A cysteine on a β-strand, with a valine and a phenylalanine close by, marks a site on the UPF0102 protein DBX63_05305 from Clostridia, the target of this nanobody design.

The target sequence is: MNRRELGALGEALALRYMQERGFVLLAKNYRALRCEIDLVLRDGKTIVFAEVKTRAASSAYGLGREAVTAAKQRNIAKAAAAYLAAYSLYDACVRFDVLEVDAANNSVTHIPGAFTL

The starting nanobody is: QVQLQESGGGLVQAGGSLTLSCAVSGLTSSLKLMGWFRQAPGKEREFVAAISWSGGSTYYTDSVKGRFTISRDNAKNTVFLQMNSLKPEDTAVYYCAATRFNFGGLPGFPELYSYWGQGTQVTVSS

In silico complex, binder last:
């Protein structure tokens, strides 16, 4: 499975995981201002911008559940602001989540509110 | 259209105090969050403090907690940053910023703010 196919599998697993938990998909792979958001979801009145991180091998080695870098977080936030403006979502609450997918085990770990200052 | 104008910057000795003001004009009914950011020469713009427009919630970066206080005067559409116990590392251009989006848990990303003032210089001498 090539990297593109692995990424698509990871996003599909993450999306199914979230939909089973009541989140509504608003957009996939939303691109704005040369930045990309993997999933845009709605949880009630909250718009959730989710980054999907997929691993091909189940590995504790490198435990490297690497945090989304500050630069990546800023890029995602920029695309999120563009999304909210494009759809006039000015009264929505907003959250940024990480979805870690272990493709070897078809498992998803949801980290709500994962972005930091 | 929202316009922001900072004032109150200047030169102050270490240990001193300043109050920054941000006058907010235009279509202010849509605002959700106001913040202060600062930028030292050669550094990235960094979050200082934020206040929710309607709910009174305040947020601070760790390096200013206990020294800086953000507040809002509802009658005058003015946001203040009271800066006490100033240190040379507080030297920067301070920017007022505003957003229409409710990012209450994540006020520290400048990319989330749509409106910016021109900045006011704060210089803290040792």
């Amino acid at each position: 499975m090539n990297r593109r196919e692995l990424g698509a599998l990871g996003e599909a697993l993450a999306l199914r995981y979230m939909q089973e938990r009541g989140f509504v998909l608003l957009a996939k792979n939303y691109r704005a201002l040369r930045c990309e958001i993997d999933l845009v979801l709605r949880d009630g009145k909250t718009i959730v911008f989710a980054e999907v991180k997929t691993r091909a091998a189940s590995s504790a080695y490198g435990l490297g559940r690497e945090a989304v870098t500050a630069a990546k977080q800023r890029n995602i936030a920029k695309a999120a602001a563009a999304y909210l403006a494009a759809y006039s979502l000015y009264d929505a609450c907003v959250r940024f989540d990480v979805l870690e997918v272990d493709a070897a085990n078809n498992s998803v770990t949801h980290i709500p509110g994962a972005f930091t200052l | 259209q929202v316009q922001l104008q900072e004032s109150g910057g200047g030169l102050v000795q270490a240990g001193g105090s300043l109050t920054l003001s941000c006058a907010v004009s235009g279509l202010t009914s849509s605002l959700k969050l106001m913040g202060w950011f600062r930028q030292a020469p050669g550094k990235e713009r960094e979050f200082v403090a934020a206040i929710s427009w309607s709910g009174g919630s305040t947020y601070y970066t760790d390096s200013v907690k206990g020294r800086f206080t953000i507040s809002r005067d509802n009658a005058k559409n003015t946001v203040f940053l009271q800066m006490n116990s100033l240190k040379p590392e507080d030297t920067a251009v301070y920017y007022c910023a505003a957003t229409r989006f409710n990012f209450g848990g994540l006020p520290g990303f400048p990319e989330l703010y749509s409106y910016w003032g021109q900045g006011t210089q704060v210089t803290v001498s040792s």

All structures and outcomes here come from computation, not from experiment. Residues are numbered sequentially along each chain, without an antibody numbering scheme. Each variant is compared with the working design, the best so far. At first this is the starting nanobody, which has no reliable predicted placement on the target.

Problem: What happens when the binder's CDR3 loop takes the mutation phenylalanine 101 to tyrosine?

Solution: The mutation is predicted to be neutral and is not kept. Neither version is placed reliably on the target, so no contacts can show what the added hydroxyl does.

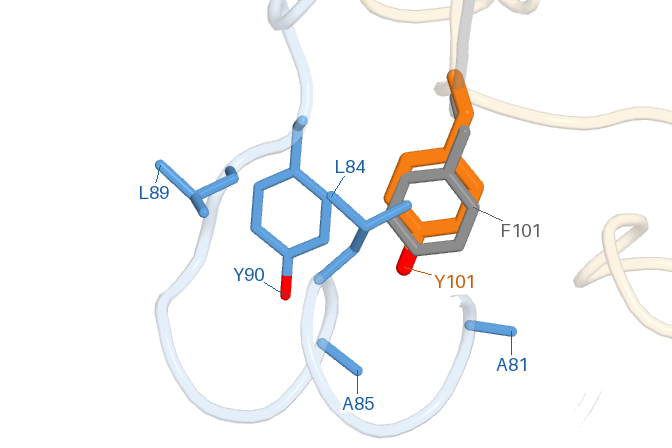
Phenylalanine 101 to tyrosine, with the old side chain gray, the new one orange, and target residues including Leu84, Leu89 and Tyr90 blue. The close-ups each come from a single predicted structure, whose polar contacts are dashed; some don't hold up in repeat predictions, and the text doesn't count them.

Problem: How does arginine 100 to isoleucine, one position earlier, fare?

Solution: It too is predicted to be neutral. Trading a positive charge for a branched hydrocarbon leaves the binding mode unresolved, and Arg100 stays.

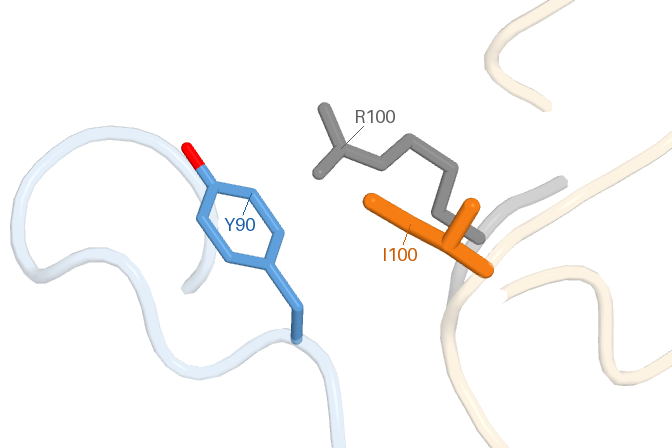
Arginine 100 to isoleucine, beside target Tyr90.

Problem: What follows from phenylalanine 103 to proline, also in CDR3?

Solution: The predicted effect is neutral. Proline restricts the backbone, but no dependable pose emerges, and the starting nanobody remains the working design.

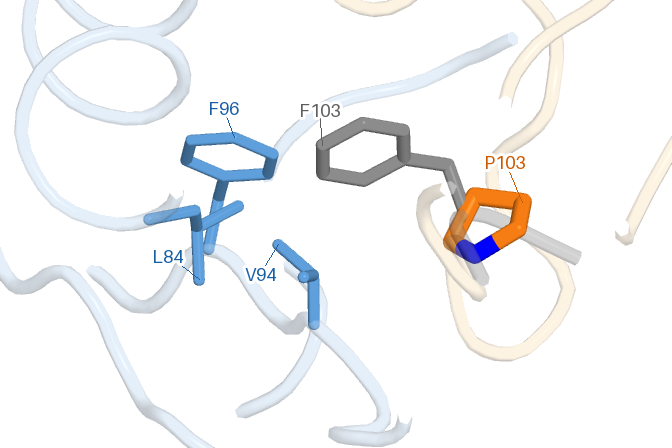
Phenylalanine 103 to proline, with target Leu84, Val94 and Phe96.

Problem: What does glycine 108 to histidine do, farther along CDR3?

Solution: This mutation is predicted to be beneficial and enters the working design. The nanobody now takes a defined position, with His108 against the target's C-terminal Leu117. The ring offers a packing surface that glycine lacks, and replacing so flexible a residue may also steady the loop.

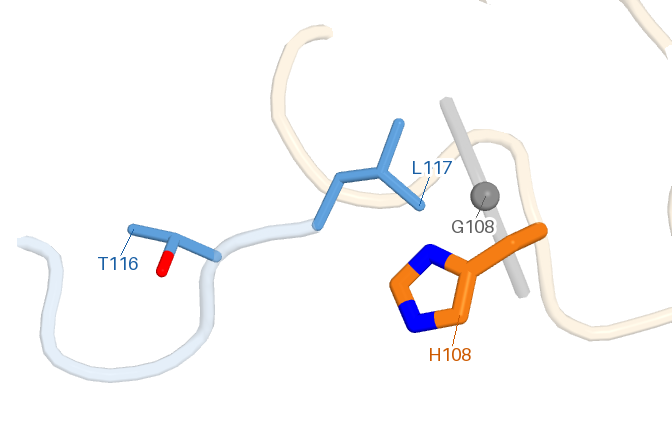
Glycine 108 to histidine, near target Thr116 and Leu117.

Problem: How does the design respond to leucine 106 to alanine in CDR3?

Solution: The change is predicted to be strongly beneficial and is carried forward. Leu106 touches target Phe96, Phe115 and Thr116, whereas alanine reaches only Phe96. In exchange, binder His108 gains contact with target Thr116, and binder Phe109 with target Phe115. The leucine probably acts as a wedge, and trimming it lets neighboring residues settle closer.

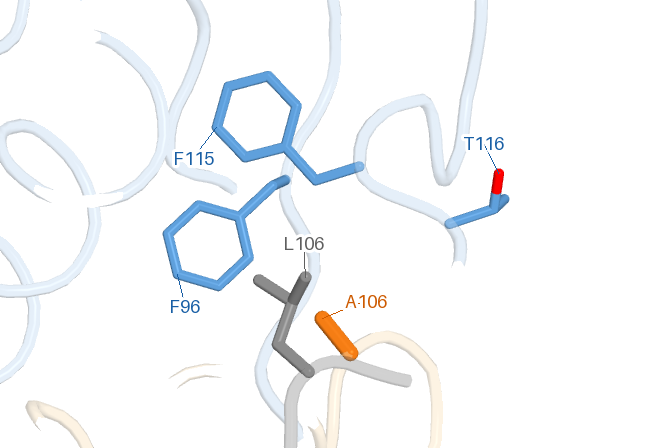
Leucine 106 to alanine, with target Phe96, Phe115 and Thr116.

Problem: Over in CDR1, what is the effect of lysine 32 to valine?

Solution: It is predicted to be strongly deleterious, so lysine stays. Lys32 forms a salt bridge with Asp91 in a target loop, which a short, uncharged valine cannot do, and the variant has no trustworthy pose. The charge pair may matter at this stage, though valine could also disturb the binder's own loops.

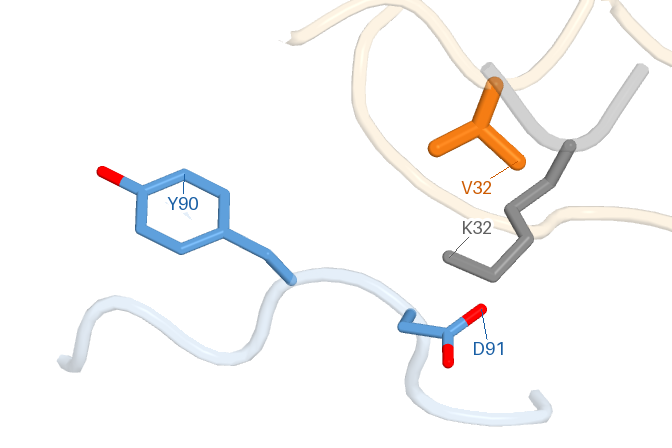
Lysine 32 to valine, near target Tyr90 and Asp91.

Problem: Back in CDR3, what comes of phenylalanine 103 to leucine?

Solution: Leucine is predicted to be beneficial and joins the working design. Phe103 lies against target Leu84 and Val94. Leu103 keeps only Val94, while binder Leu112 gains contact with Ala81 on the target helix. A smaller hydrophobic side chain seems to suit the strand while leaving room for the rest of the loop.

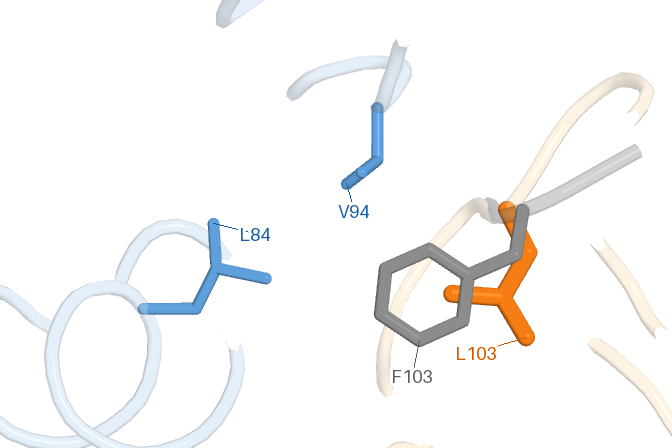
Phenylalanine 103 to leucine, with target Leu84 and Val94.

Problem: What if two CDR3 mutations come together, asparagine 102 to phenylalanine and histidine 108 to valine?

Solution: The pair is predicted to be strongly deleterious and is discarded. In the working design, Asn102 rests on target Cys93 and hydrogen-bonds, backbone to backbone, with Val94. Binder His108 hydrogen-bonds to the backbone of target Phe115 and lies against Thr116 and Leu117. With both replaced, the nanobody can no longer be placed with confidence, and the blame cannot be divided between them.

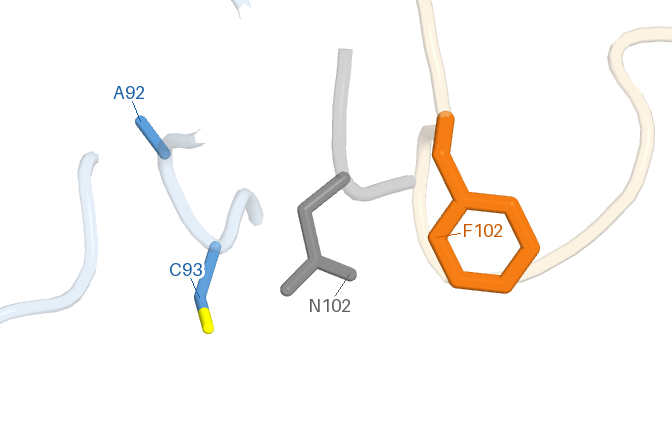
Asparagine 102 to phenylalanine, beside target Ala92 and Cys93.

Problem: How does histidine 108 to valine fare when paired with arginine 100 to leucine instead?

Solution: This variant is also predicted to be strongly deleterious, and neither mutation is kept. Leu100 touches target Tyr90 as arginine does. Val108 retains target Leu117 but loses Thr116 and the hydrogen bond to Phe115, which its nonpolar side chain cannot make. That points toward position 108, although the valine is never tested alone.

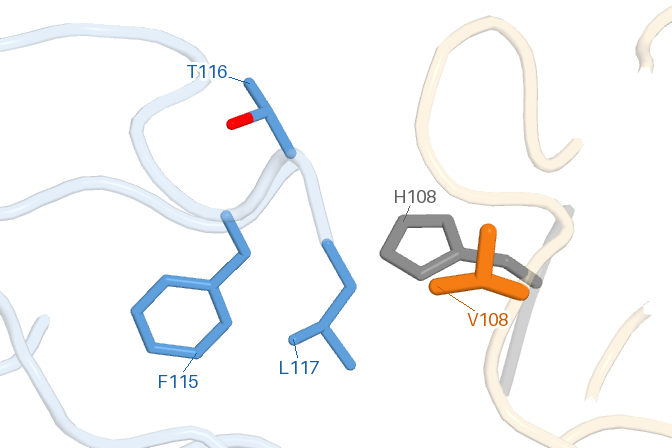
Histidine 108 to valine, with target Phe115, Thr116 and Leu117.

Problem: What does a charge reversal, arginine 100 to aspartate, do on its own?

Solution: The prediction is strongly deleterious, and arginine remains. Its long side chain lies against target Tyr90, which the short aspartate hardly reaches. Aspartate also brings a negative charge near target Asp91, so repulsion is a plausible cause.

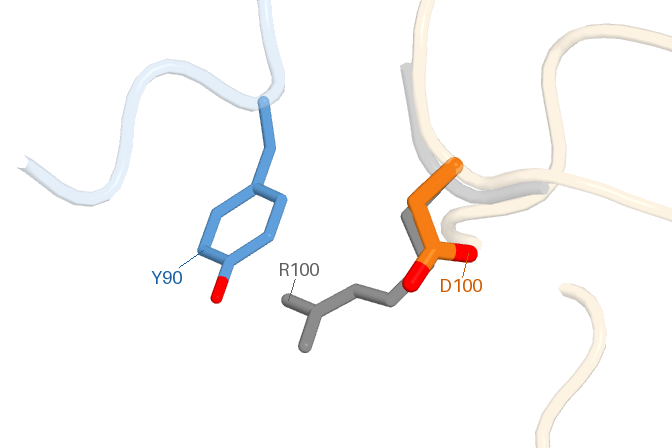
Arginine 100 to aspartate, near target Tyr90.

Problem: What results from combining leucine 103 to tryptophan with histidine 108 to glutamate?

Solution: Together they are predicted to be strongly deleterious, so both are dropped. The working design holds Leu103 against target Val94 and His108 along the target's C-terminal residues, but the variant has no reliable pose. Tryptophan may be too bulky, and glutamate may be repelled by the target's terminal carboxylate. Either or both could be responsible.

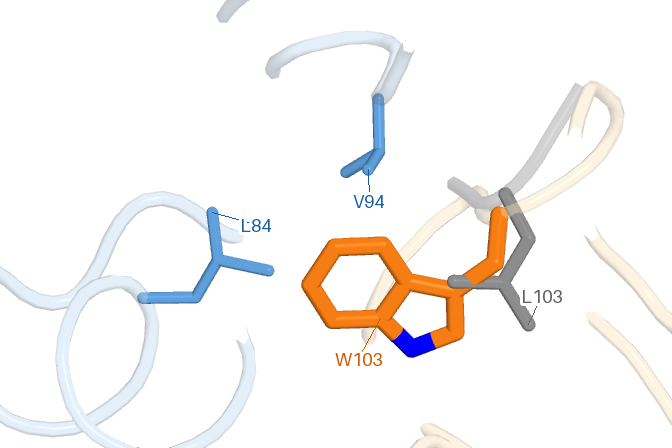
Leucine 103 to tryptophan, laid onto the earlier design's pose, with target Leu84 and Val94.

Problem: How does phenylalanine 109 to glutamine, in CDR3, affect the design?

Solution: Glutamine is predicted to be strongly deleterious and is not adopted. Phe109 spans Gln73, Arg74 and Ala77 on the target helix and Phe115 in the target's tail. Gln109 hydrogen-bonds to Gln73 and keeps Ala77, but loses the others. The new polar bond apparently cannot replace a broad ring that bridges helix and tail.

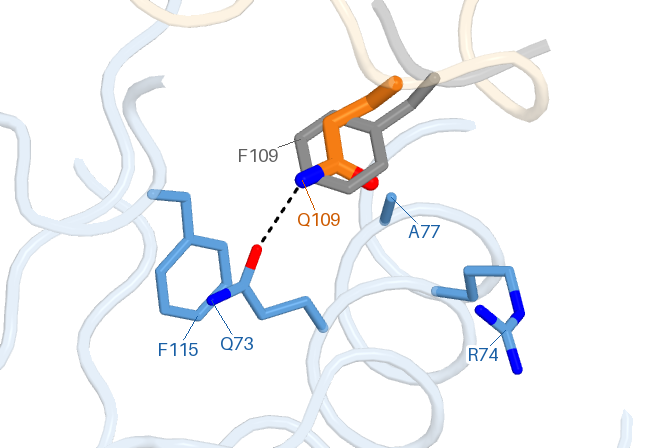
Phenylalanine 109 to glutamine, with target Gln73, Arg74, Ala77 and Phe115.

Problem: In CDR2, what happens with tyrosine 59 to glutamate?

Solution: The mutation is predicted to be neutral, leaving the working design unchanged. Either side chain only grazes target Leu117, which suggests a peripheral position. Elsewhere, binder Phe101 gains target Val94 while binder Leu112 loses target Ala77, shifts that may offset each other.

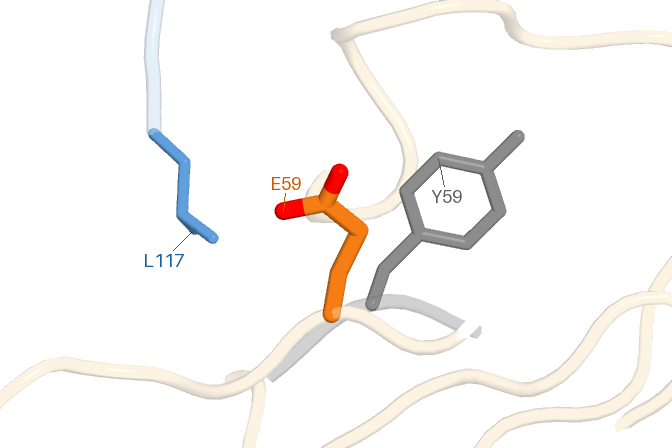
Tyrosine 59 to glutamate, near target Leu117.

Problem: What is the result of phenylalanine 101 to tyrosine together with asparagine 102 to threonine?

Solution: The combination is predicted to be beneficial and becomes the working design. Tyr101 keeps the ring's contacts with target Leu84 and Tyr90 and adds Ala92 and Val94. Thr102 preserves the contact with target Cys93 and the backbone bond to Val94, and adds a backbone bond to Ala92. Target Asp91 switches its salt bridge from binder Lys32 to Arg100.

Threonine favors an extended backbone and may help CDR3 pair with the target strand. Tyrosine alone is neutral in the starting nanobody, but that design lacks a defined pose, so neither mutation can take sole credit here.

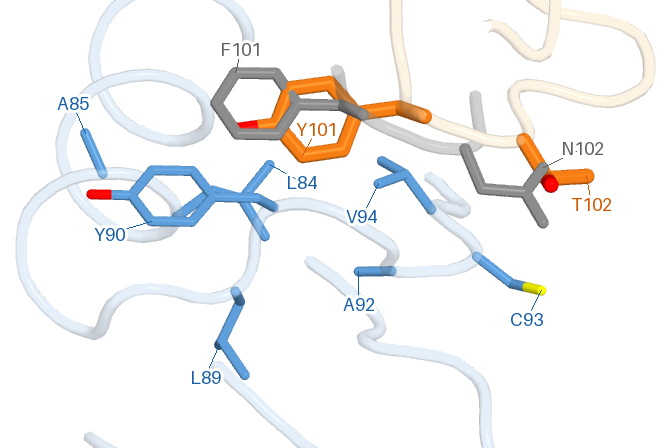
Phenylalanine 101 to tyrosine and asparagine 102 to threonine, with target residues including Leu84, Tyr90, Ala92, Cys93 and Val94.

Problem: How do arginine 100 to tyrosine and alanine 106 to tryptophan fare as a pair?

Solution: They are predicted to be strongly deleterious and are set aside. Tyr100 keeps contact with target Tyr90, while the Asp91 salt bridge returns to binder Lys32. Ala106 only brushes target Phe96 and Phe115, whereas Trp106 presses on Phe96 and Leu117. Meanwhile, binder Tyr101 loses target Ala92 and Val94, and binder Phe109 loses target Phe115. This resembles the wedging inferred for leucine at 106, although Tyr100 may contribute.

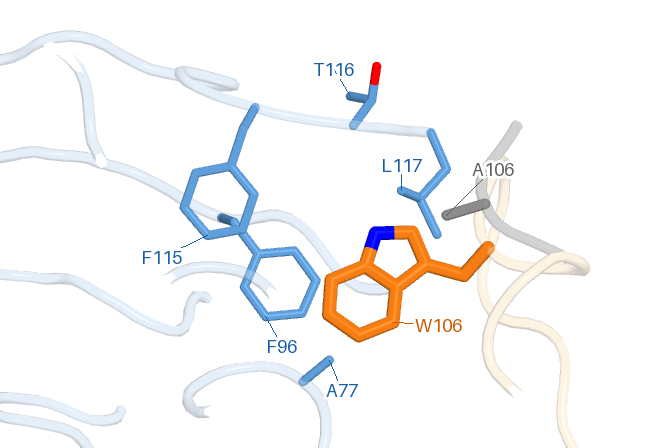
Alanine 106 to tryptophan, with the old binder laid onto the new pose, near target Phe96, Phe115 and Leu117.

Problem: What does arginine 100 to asparagine do?

Solution: Its predicted effect is neutral, and arginine is retained. Asn100 gives up target Tyr90 and the salt bridge, but still touches Asp91, while binder Tyr101 gains target Leu89 and Asp91. These gains may compensate, so a positive charge at 100 appears dispensable in this design.

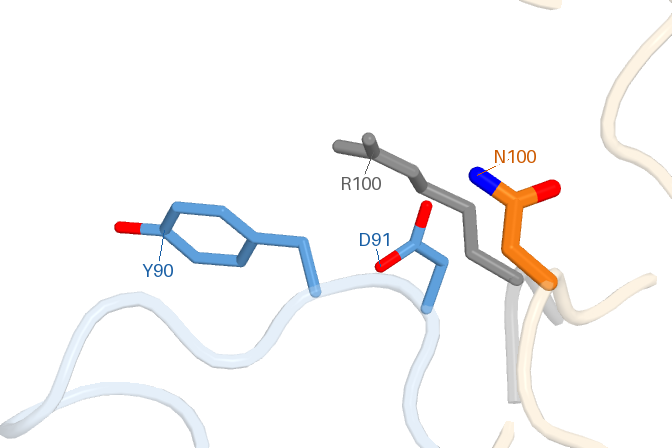
Arginine 100 to asparagine, with target Tyr90 and Asp91.

Problem: What follows from tyrosine 59 to phenylalanine, which removes a hydroxyl from CDR2?

Solution: This is predicted to be neutral, and tyrosine stays. Both rings merely skim target Leu117, consistent with the tolerance for glutamate at the same position.

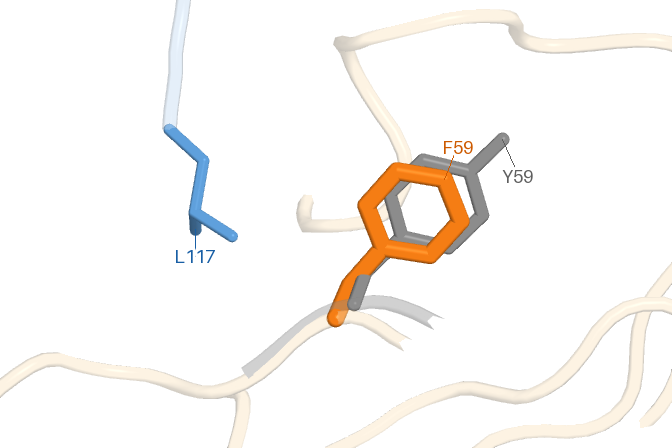
Tyrosine 59 to phenylalanine, beside target Leu117.

The best design overall carries glycine 108 to histidine, leucine 106 to alanine, phenylalanine 103 to leucine, phenylalanine 101 to tyrosine and asparagine 102 to threonine. It is predicted to be far better than the start, with a confidently modelled interface.

Its sequence is: QVQLQESGGGLVQAGGSLTLSCAVSGLTSSLKLMGWFRQAPGKEREFVAAISWSGGSTYYTDSVKGRFTISRDNAKNTVFLQMNSLKPEDTAVYYCAATRYTLGGAPHFPELYSYWGQGTQVTVSS

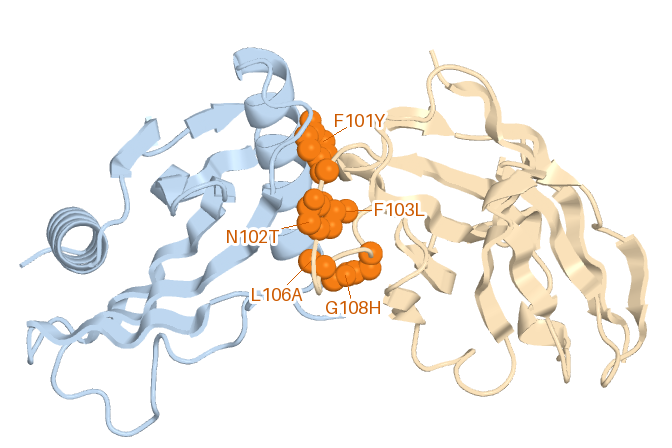
The whole final complex, with the target pale blue, the binder pale orange, and side chains that differ from the start as orange spheres.

Against this target, the predictions favor a CDR3 that pairs its backbone with target Ala92 and Val94 and covers the nonpolar surface nearby. Binder Thr102 supplies that pairing beside target Cys93, flanked by an aromatic Tyr101 and a moderately sized, hydrophobic Leu103. Binder position 106 is best kept small, 108 favors histidine against target Thr116 and Leu117, and 109 favors an aromatic ring between the target's helix and its Phe96 and Phe115.

Around this core, binder Arg100 pairs with target Asp91, although asparagine does about as well. Binder Glu111 and framework Glu44 form salt bridges with target Arg74, binder Leu112 covers target Ala81 and Phe96, and framework Phe47 meets target Leu117, but no variant tests these positions. Binder position 59 appears permissive.

The predictions disfavor aspartate at binder position 100, bulk at 106, glutamine at 109 and, at least while Lys32 pairs with target Asp91, valine at 32. Replacing His108 also looks risky, though that evidence comes only from paired mutations. Throughout, they favor side chains that let the whole loop fit, even when the residue itself touches less of the target.